# Design review: a minibinder against Mini-ribonuclease 3

The binder covered a mostly helical surface of Mini-ribonuclease 3 from Bacillota, where leucine, valine and methionine side chains lay beside a stretch of arginines and lysine. The 64-residue minibinder placed its first helix along the basic stretch and its third helix against the more hydrophobic part.

Target sequence: MCTENKNAVENSAECGTVPGNPADPQPYLASKFELSHQDLKMYSPLTLAYIGDAAFEIVVRTVLVRRANRQVNKLHRMAASLVSAEHQSKMVAVLEPYFTEEEAHVYKRGRNAKAATKAKNASITDYRRATGLEAVMGYLYLKGDYHRMVDLVELALERV

Starting binder sequence: GAEERRRREERIVDRLFDKAADLMEAGGRFPPEKERLLAAMRRFAATAEPGMRLLVNIPIIALS

Predicted complex (target, then binder):
Amino acid sequence: MCTENKNAVENSAECGTVPGNPADPQPYLASKFELSHQDLKMYSPLTLAYIGDAAFEIVVRTVLVRRANRQVNKLHRMAASLVSAEHQSKMVAVLEPYFTEEEAHVYKRGRNAKAATKAKNASITDYRRATGLEAVMGYLYLKGDYHRMVDLVELALERV
Amino acid sequence: GAEERRRREERIVDRLFDKAADLMEAGGRFPPEKERLLAAMRRFAATAEPGMRLLVNIPIIALS
């Protein structure tokens, strides 16, 4: 199909002629480090959460830096609180009704993924829910769906 | 007008951010001050323009 604003970059209506977004870091990373394509479904949910932790945090830190260019120790404390398992668990409670079917599937895989050790403290539920949220963020990041990733964080910040 | 309101709200958010960061640095030693700040931030959020509300929700969440 042709012509509509289907890409991150608005362009003319010509089918298949829209170049990739040159500012998108992932194709450039793949080129620079000669990374092979891998189907997102092949990643374990813990691998998705691993990179999703960084993706979620970069969104939070970007907002904080752009909002309040202040002492870095204050920014660090605020970011650390926002990305804690306790707060991420509360965020997922708000976000869960808004997940697409695909996002809900990834979330459940991440939430249900077993850590290596048994935990008996009161935070195990928060930890698992946070892992599920991070898996969704990692999935969206690797998919290149940056707008959806940011929209979910914004919704969480608005509704929690 | 609208630009004056936006600038006034931005100054309020800046002040609230600073106070929240200071209380977080104190590590929870001042619970009554924390509760008063949360209440003030929530009152501001109730009437602020949507963009300012979103911004002040950040320290509300972080401090909660």

The effect of each mutation was inferred from how a structure prediction model rated the interface, so structures and outcomes alike were computed rather than measured. Each candidate was made from, and compared with, the best design up to that point, called the parent.

## 1. D14W and I61D

Together, D14W and I61D were predicted to bind worse than the starting design, which remained the parent. Binder Asp14 had formed salt bridges with target Arg67 and Arg70, while binder Ile61 had nestled among target Leu82, His87, Leu157 and Val160. The candidate could not be placed reliably, so its contacts were unknown. Removing an acid from the basic stretch and putting a charge among nonpolar side chains were both plausible costs, but their effects could not be separated.

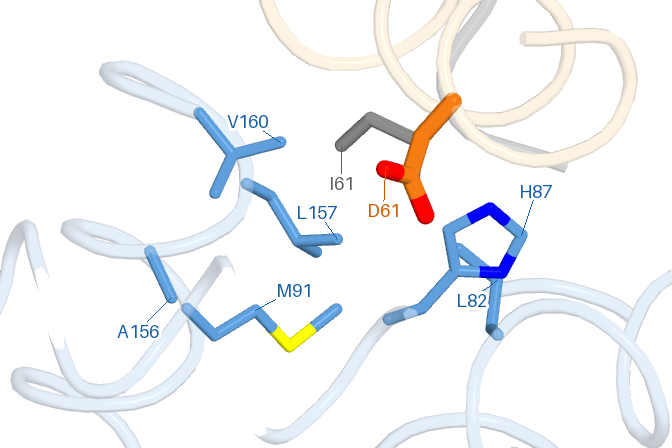
I61D, overlaid on the parent's pose, with the old side chain in gray, the new one in orange, and target residues including Leu82, His87, Leu157 and Val160 in blue. Here and below, any dashes link polar atoms that lie close in one sampled model; a bond that most other predictions lack is treated as absent in the text.

## 2. P59Y

P59Y was computed to be favorable and was carried forward. In the binder's third helix, Tyr59 lay against target Met78, as the proline had. Elsewhere, binder Glu10 exchanged a backbone hydrogen bond to target Arg67 for packing and a salt bridge. Binder Phe17 left target Arg67 and reached Lys74, and binder Ile58 lost contact with target Met78. Proline lacks the amide hydrogen used in helical hydrogen bonding, so the gain may have come from a more regular helix, from the larger side chain, or from both.

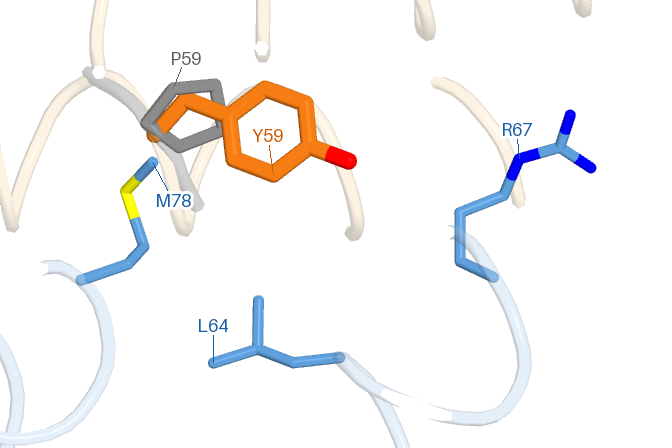
P59Y beside target Leu64, Arg67 and Met78.

## 3. D18S and E25D

The calculation disfavored the combination of D18S and E25D, and neither was kept. On the binder's first helix, Asp18 had packed against target Arg70 and formed a salt bridge with it, whereas serine only grazed it. Binder Asp25 made salt bridges with target Lys74 and Arg77, in place of the glutamate's packing against Arg77. Those new pairs apparently did not offset the losses, which included the bridge from binder Glu10 to target Arg67. Neither mutation was tested alone.

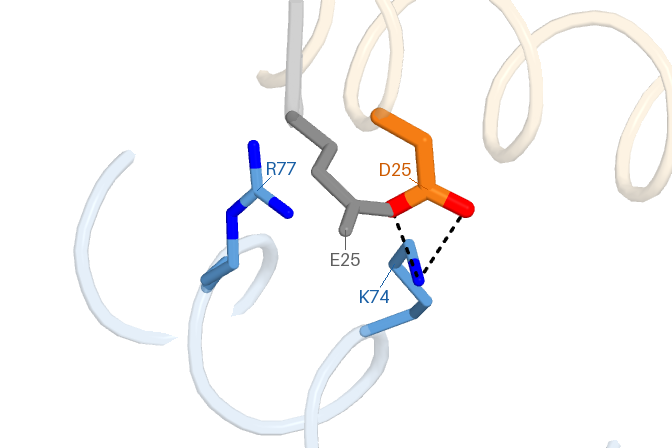
E25D with target Lys74 and Arg77.

## 4. F17Y

F17Y was predicted to destabilize the complex and was set aside. Binder Phe17 had projected from the first helix into a pocket lined by target Arg70, Lys74, Leu75 and Met78. Tyrosine packed only against Ala68 and Met78 of the target, and binder Glu10 lost its salt bridge with target Arg67. The added hydroxyl may have been hard to accommodate in a site suited to a nonpolar ring.

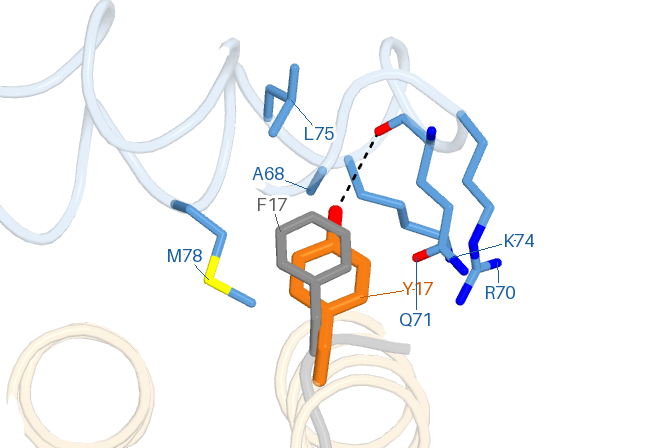
F17Y among target Ala68, Arg70, Lys74, Leu75 and Met78.

## 5. L55V

The L55V candidate was predicted to bind better and became the parent, with P59Y retained. Both leucine and valine at this third-helix position rested against target Arg67, and no contacts changed elsewhere. The shorter side chain was enough to reach the arginine, but the contacts did not explain its advantage.

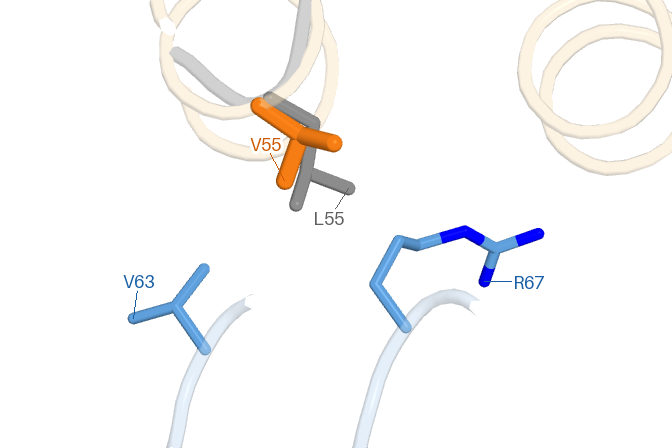
L55V next to target Val63 and Arg67.

## 6. A62N

A62N was computed to be strongly unfavorable, so alanine stayed. Near the end of the third helix, binder Ala62 had touched target Met78 and made a backbone hydrogen bond to target Ser81. Asparagine formed hydrogen bonds to the target backbone at Met78, Ala80, Ser81 and Leu82, while neighboring binder Ile61 lost its backbone hydrogen bond to target His87. Fitting a larger, polar group so close to the target helix probably cost more than the new bonds returned.

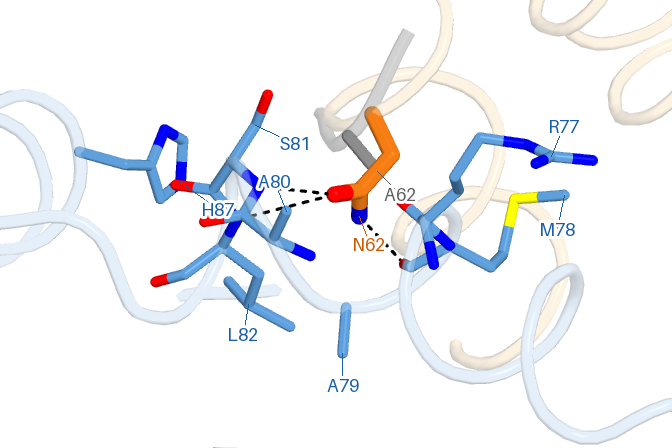
A62N against target Met78, Ala79, Ala80, Ser81 and Leu82.

## 7. E25W

E25W was predicted to be harmful and was not retained. Binder Glu25, on the first helix, had lain against target Arg77. Tryptophan kept that contact and extended to target Asn73, and further contacts appeared elsewhere, so lost packing did not account for the result. A large ring may simply have been a poor match for this polar part of the site.

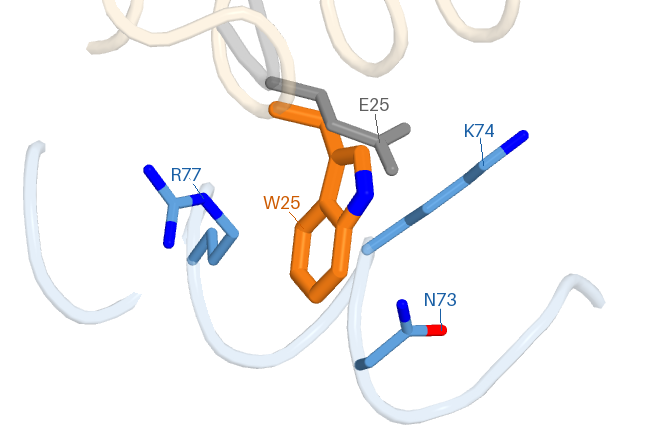
E25W near target Asn73, Lys74 and Arg77.

## 8. A62Y

With A62Y, the design was predicted to bind much worse, and the parent stood. Tyrosine packed against target Arg77 and Met78 but lacked alanine's backbone hydrogen bond to target Ser81. On the binder's first helix, Met24 lost its contacts with target Arg77 and Met78, and binder Glu25 also parted from Arg77. The ring appeared to displace the binder's own side chains. Together with A62N, this suggested that position 62 had little room to spare.

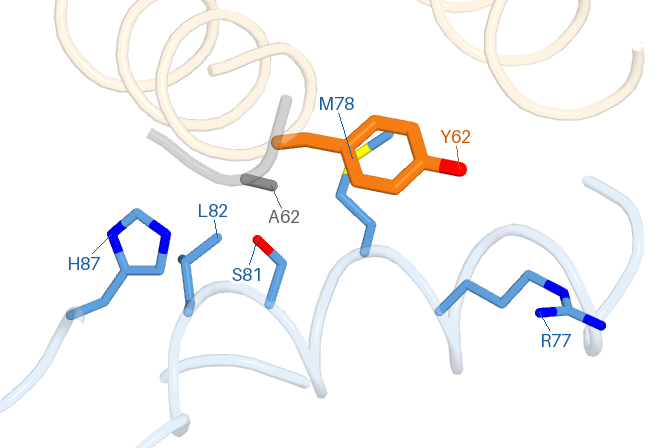
A62Y with target Arg77, Met78, Ser81, Leu82 and His87.

## 9. M24I

M24I was predicted to be harmless but offered no clear gain, so methionine was kept. Binder Met24 had packed against target Arg77 and Met78, whereas isoleucine met Met78 and Ser81. Salt bridges also appeared from binder Asp18 to target Lys74 and from binder Glu25 to target Arg77. This first-helix position seemed to accept either hydrophobic shape.

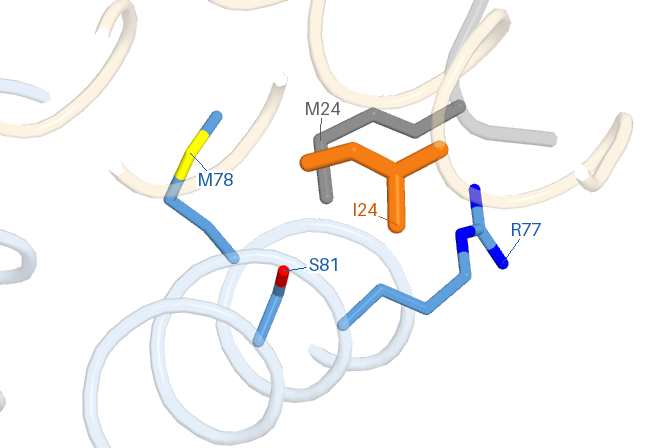
M24I beside target Arg77, Met78 and Ser81.

## 10. I58F

I58F was disfavored by the calculation and was dropped. From the third helix, binder Ile58 had pointed into a hydrophobic patch formed by target Val63, Leu82 and Leu157. Phenylalanine kept these partners and also reached target Val60 and Leu64. The wider contact did not explain the poorer outcome, although a rigid ring may have fitted the patch awkwardly.

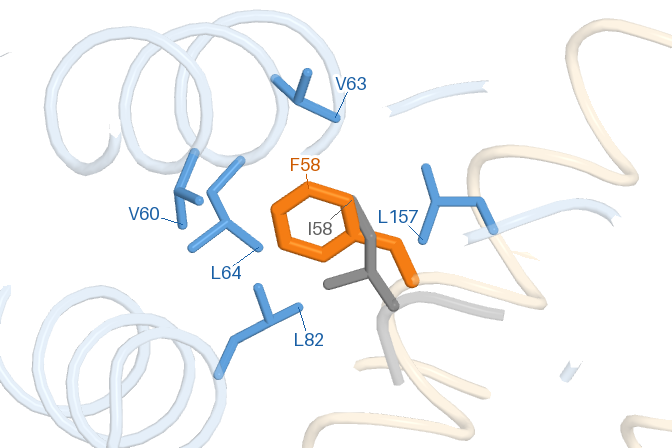
I58F among target Val60, Val63, Leu64, Leu82 and Leu157.

## 11. F17L and S64A

The pair F17L and S64A was predicted to destabilize the complex greatly and was discarded. In this parent, binder Phe17 had contacted target Ala68, Arg70, Lys74, Leu75 and Met78, while Ser64, at the binder's tail, had only brushed target His87. No dependable arrangement emerged for the candidate. Loss of the well-packed ring seemed the likelier cause, but the double mutation could not establish that.

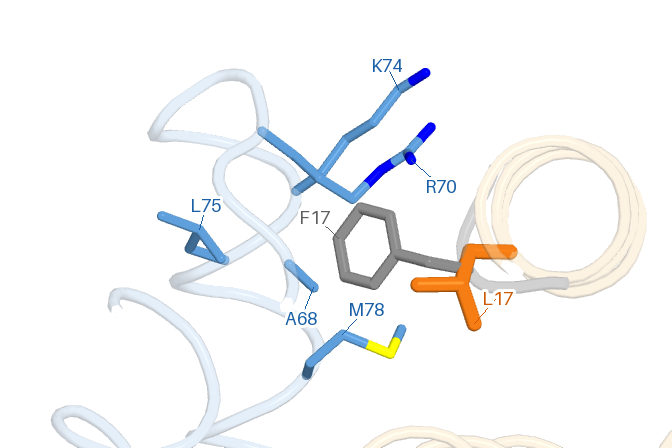
F17L with target Ala68, Arg70, Lys74, Leu75 and Met78.

## 12. F17D

F17D was computed to be highly unfavorable, leaving the parent unchanged. The binder's position on the target was again uncertain, so no new contacts could be assigned. Although target Arg70 and Lys74 bordered the site, the phenylalanine had also covered nonpolar target Ala68, Leu75 and Met78. A short, charged aspartate probably could neither fill that space nor repay the cost of shedding its water.

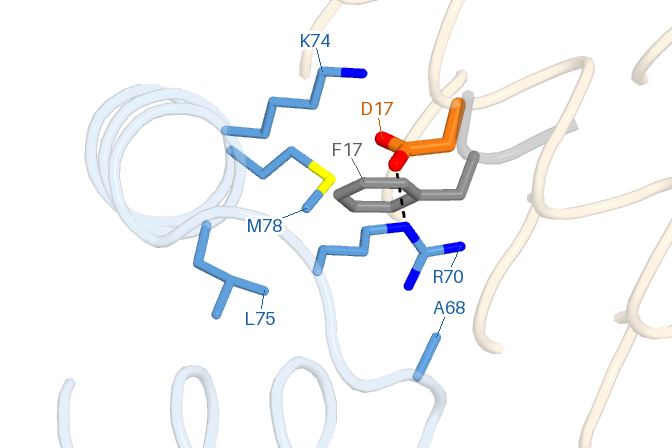
F17D shown with target Ala68, Arg70, Lys74, Leu75 and Met78.

## 13. A21Y

The calculation was roughly neutral toward A21Y, which was not carried forward. Binder Ala21, on the first helix, had touched target Lys74. Tyrosine kept that contact, reached target Arg77 and formed a hydrogen bond with target Asn73. However, binder Asp22 lost its salt bridge with target Lys74, binder Glu25 no longer packed against target Arg77, and binder Asp14 switched its bridge from target Arg67 to Arg70. The gains and losses may have cancelled.

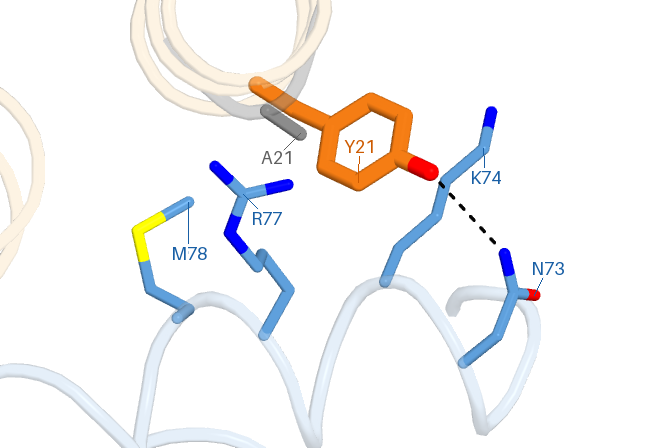
A21Y near target Asn73, Lys74, Arg77 and Met78.

## 14. F17Y

Made this time in the parent carrying L55V, F17Y was predicted to be very harmful and was rejected. Tyrosine retained the phenylalanine's contacts with target Ala68, Arg70, Leu75 and Met78 but missed Lys74. Binder Asn57 also shifted its packing from target Leu157 to Val160. These modest changes did not explain the size of the penalty, though its direction agreed with candidate 4 and with a pocket that tolerated the hydroxyl poorly.

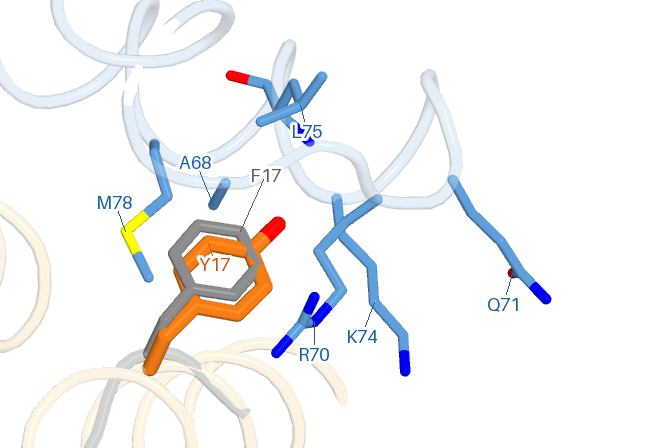
F17Y beside target Ala68, Arg70, Gln71, Lys74, Leu75 and Met78.

## 15. F30G

F30G was computed to be about neutral, and the parent was retained. Position 30 lay in a binder loop, where neither phenylalanine nor glycine made lasting contact with the target. That probably explained why so large a chemical change mattered so little at the interface. The result did not show whether the binder's own fold needed the ring.

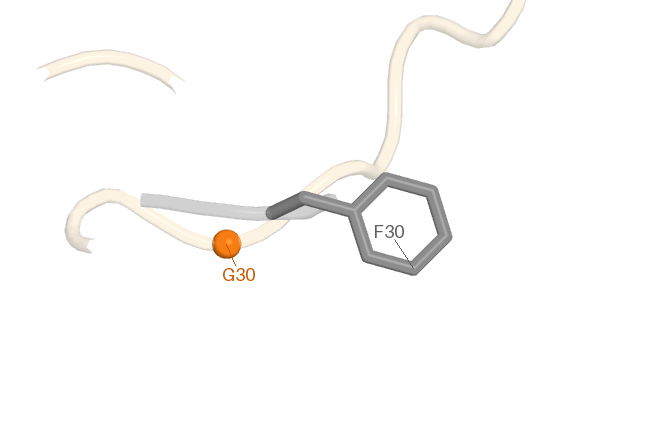
F30G, with no target residue close enough to be drawn.

## 16. L16Y and I58M

L16Y and I58M together were predicted to stabilize the complex, and both were kept. Position 16, on the binder's first helix, had no consistent target contact as either leucine or tyrosine. Binder Met58 preserved the isoleucine's contacts with target Val63, Leu82 and Leu157 and added Val60 and Leu64. Nearby, binder Leu54, Ile61 and Ala62 gained packing against target Leu157, Met91 and Leu82, respectively, while binder Asn57 lost its packing against Leu157.

Methionine reached the same target residues as the disfavored phenylalanine of candidate 10, so any benefit may have come from a flexible chain settling more comfortably into the patch. I58M was never tested alone, however, and an indirect contribution from L16Y remained possible.

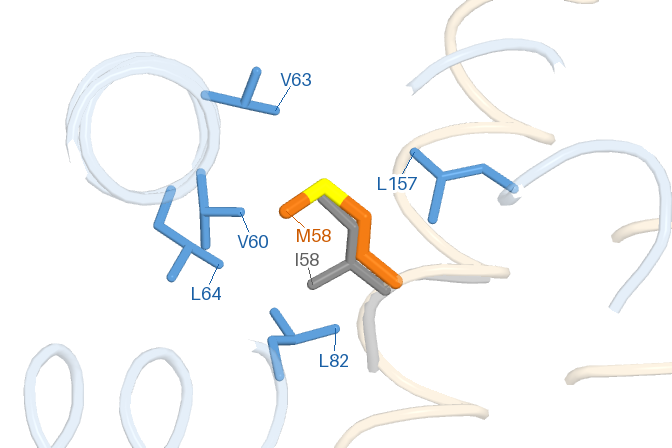
I58M among target Val60, Val63, Leu64, Leu82 and Leu157.

## The final design

Candidate 16 was the best of the series, differing from the start by L16Y, L55V, I58M and P59Y. It was predicted to bind far better than the starting design, and its interface was modelled with confidence.

Final binder sequence: GAEERRRREERIVDRYFDKAADLMEAGGRFPPEKERLLAAMRRFAATAEPGMRLVVNMYIIALS

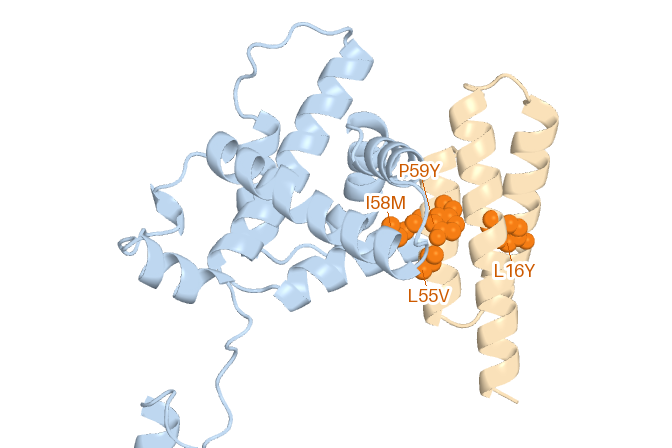
The whole final complex, with the target in pale blue, the binder in pale orange, and the side chains that differ from the start as orange spheres.

## What the predictions favored for this target

On the binder's first helix, the predictions favored a nonpolar aromatic anchor flanked by acids. Binder Phe17 filled the pocket between target Ala68, Arg70, Lys74, Leu75 and Met78, and every candidate that replaced it was disfavored. In the final model, binder Glu10 and Asp14 paired with target Arg67, binder Asp18 with target Arg70, and binder Asp22 with target Lys74, although none of these acids was tested alone. Binder positions 21 and 24 were more permissive, accepting tyrosine and isoleucine, respectively.

On the third helix, the predictions favored hydrophobic side chains matched to the available space. These were valine at binder position 55 against target Arg67, tyrosine rather than proline at 59 against target Leu64 and Met78, and a small alanine at 62, close to target Ser81. Methionine at binder position 58 was favored in combination with L16Y, and binder Leu54 and Ile61 completed the packing around target Leu157, Leu82 and His87.

The calculations argued against tyrosine or aspartate at binder position 17, tryptophan at 25, phenylalanine at 58, and asparagine or tyrosine at 62. A charge at 61 was also suspect, though it was seen only in a double mutation. Several disfavored candidates gained contacts, so a side chain's fit in size and polarity appeared to be a better guide than how much of the target it touched.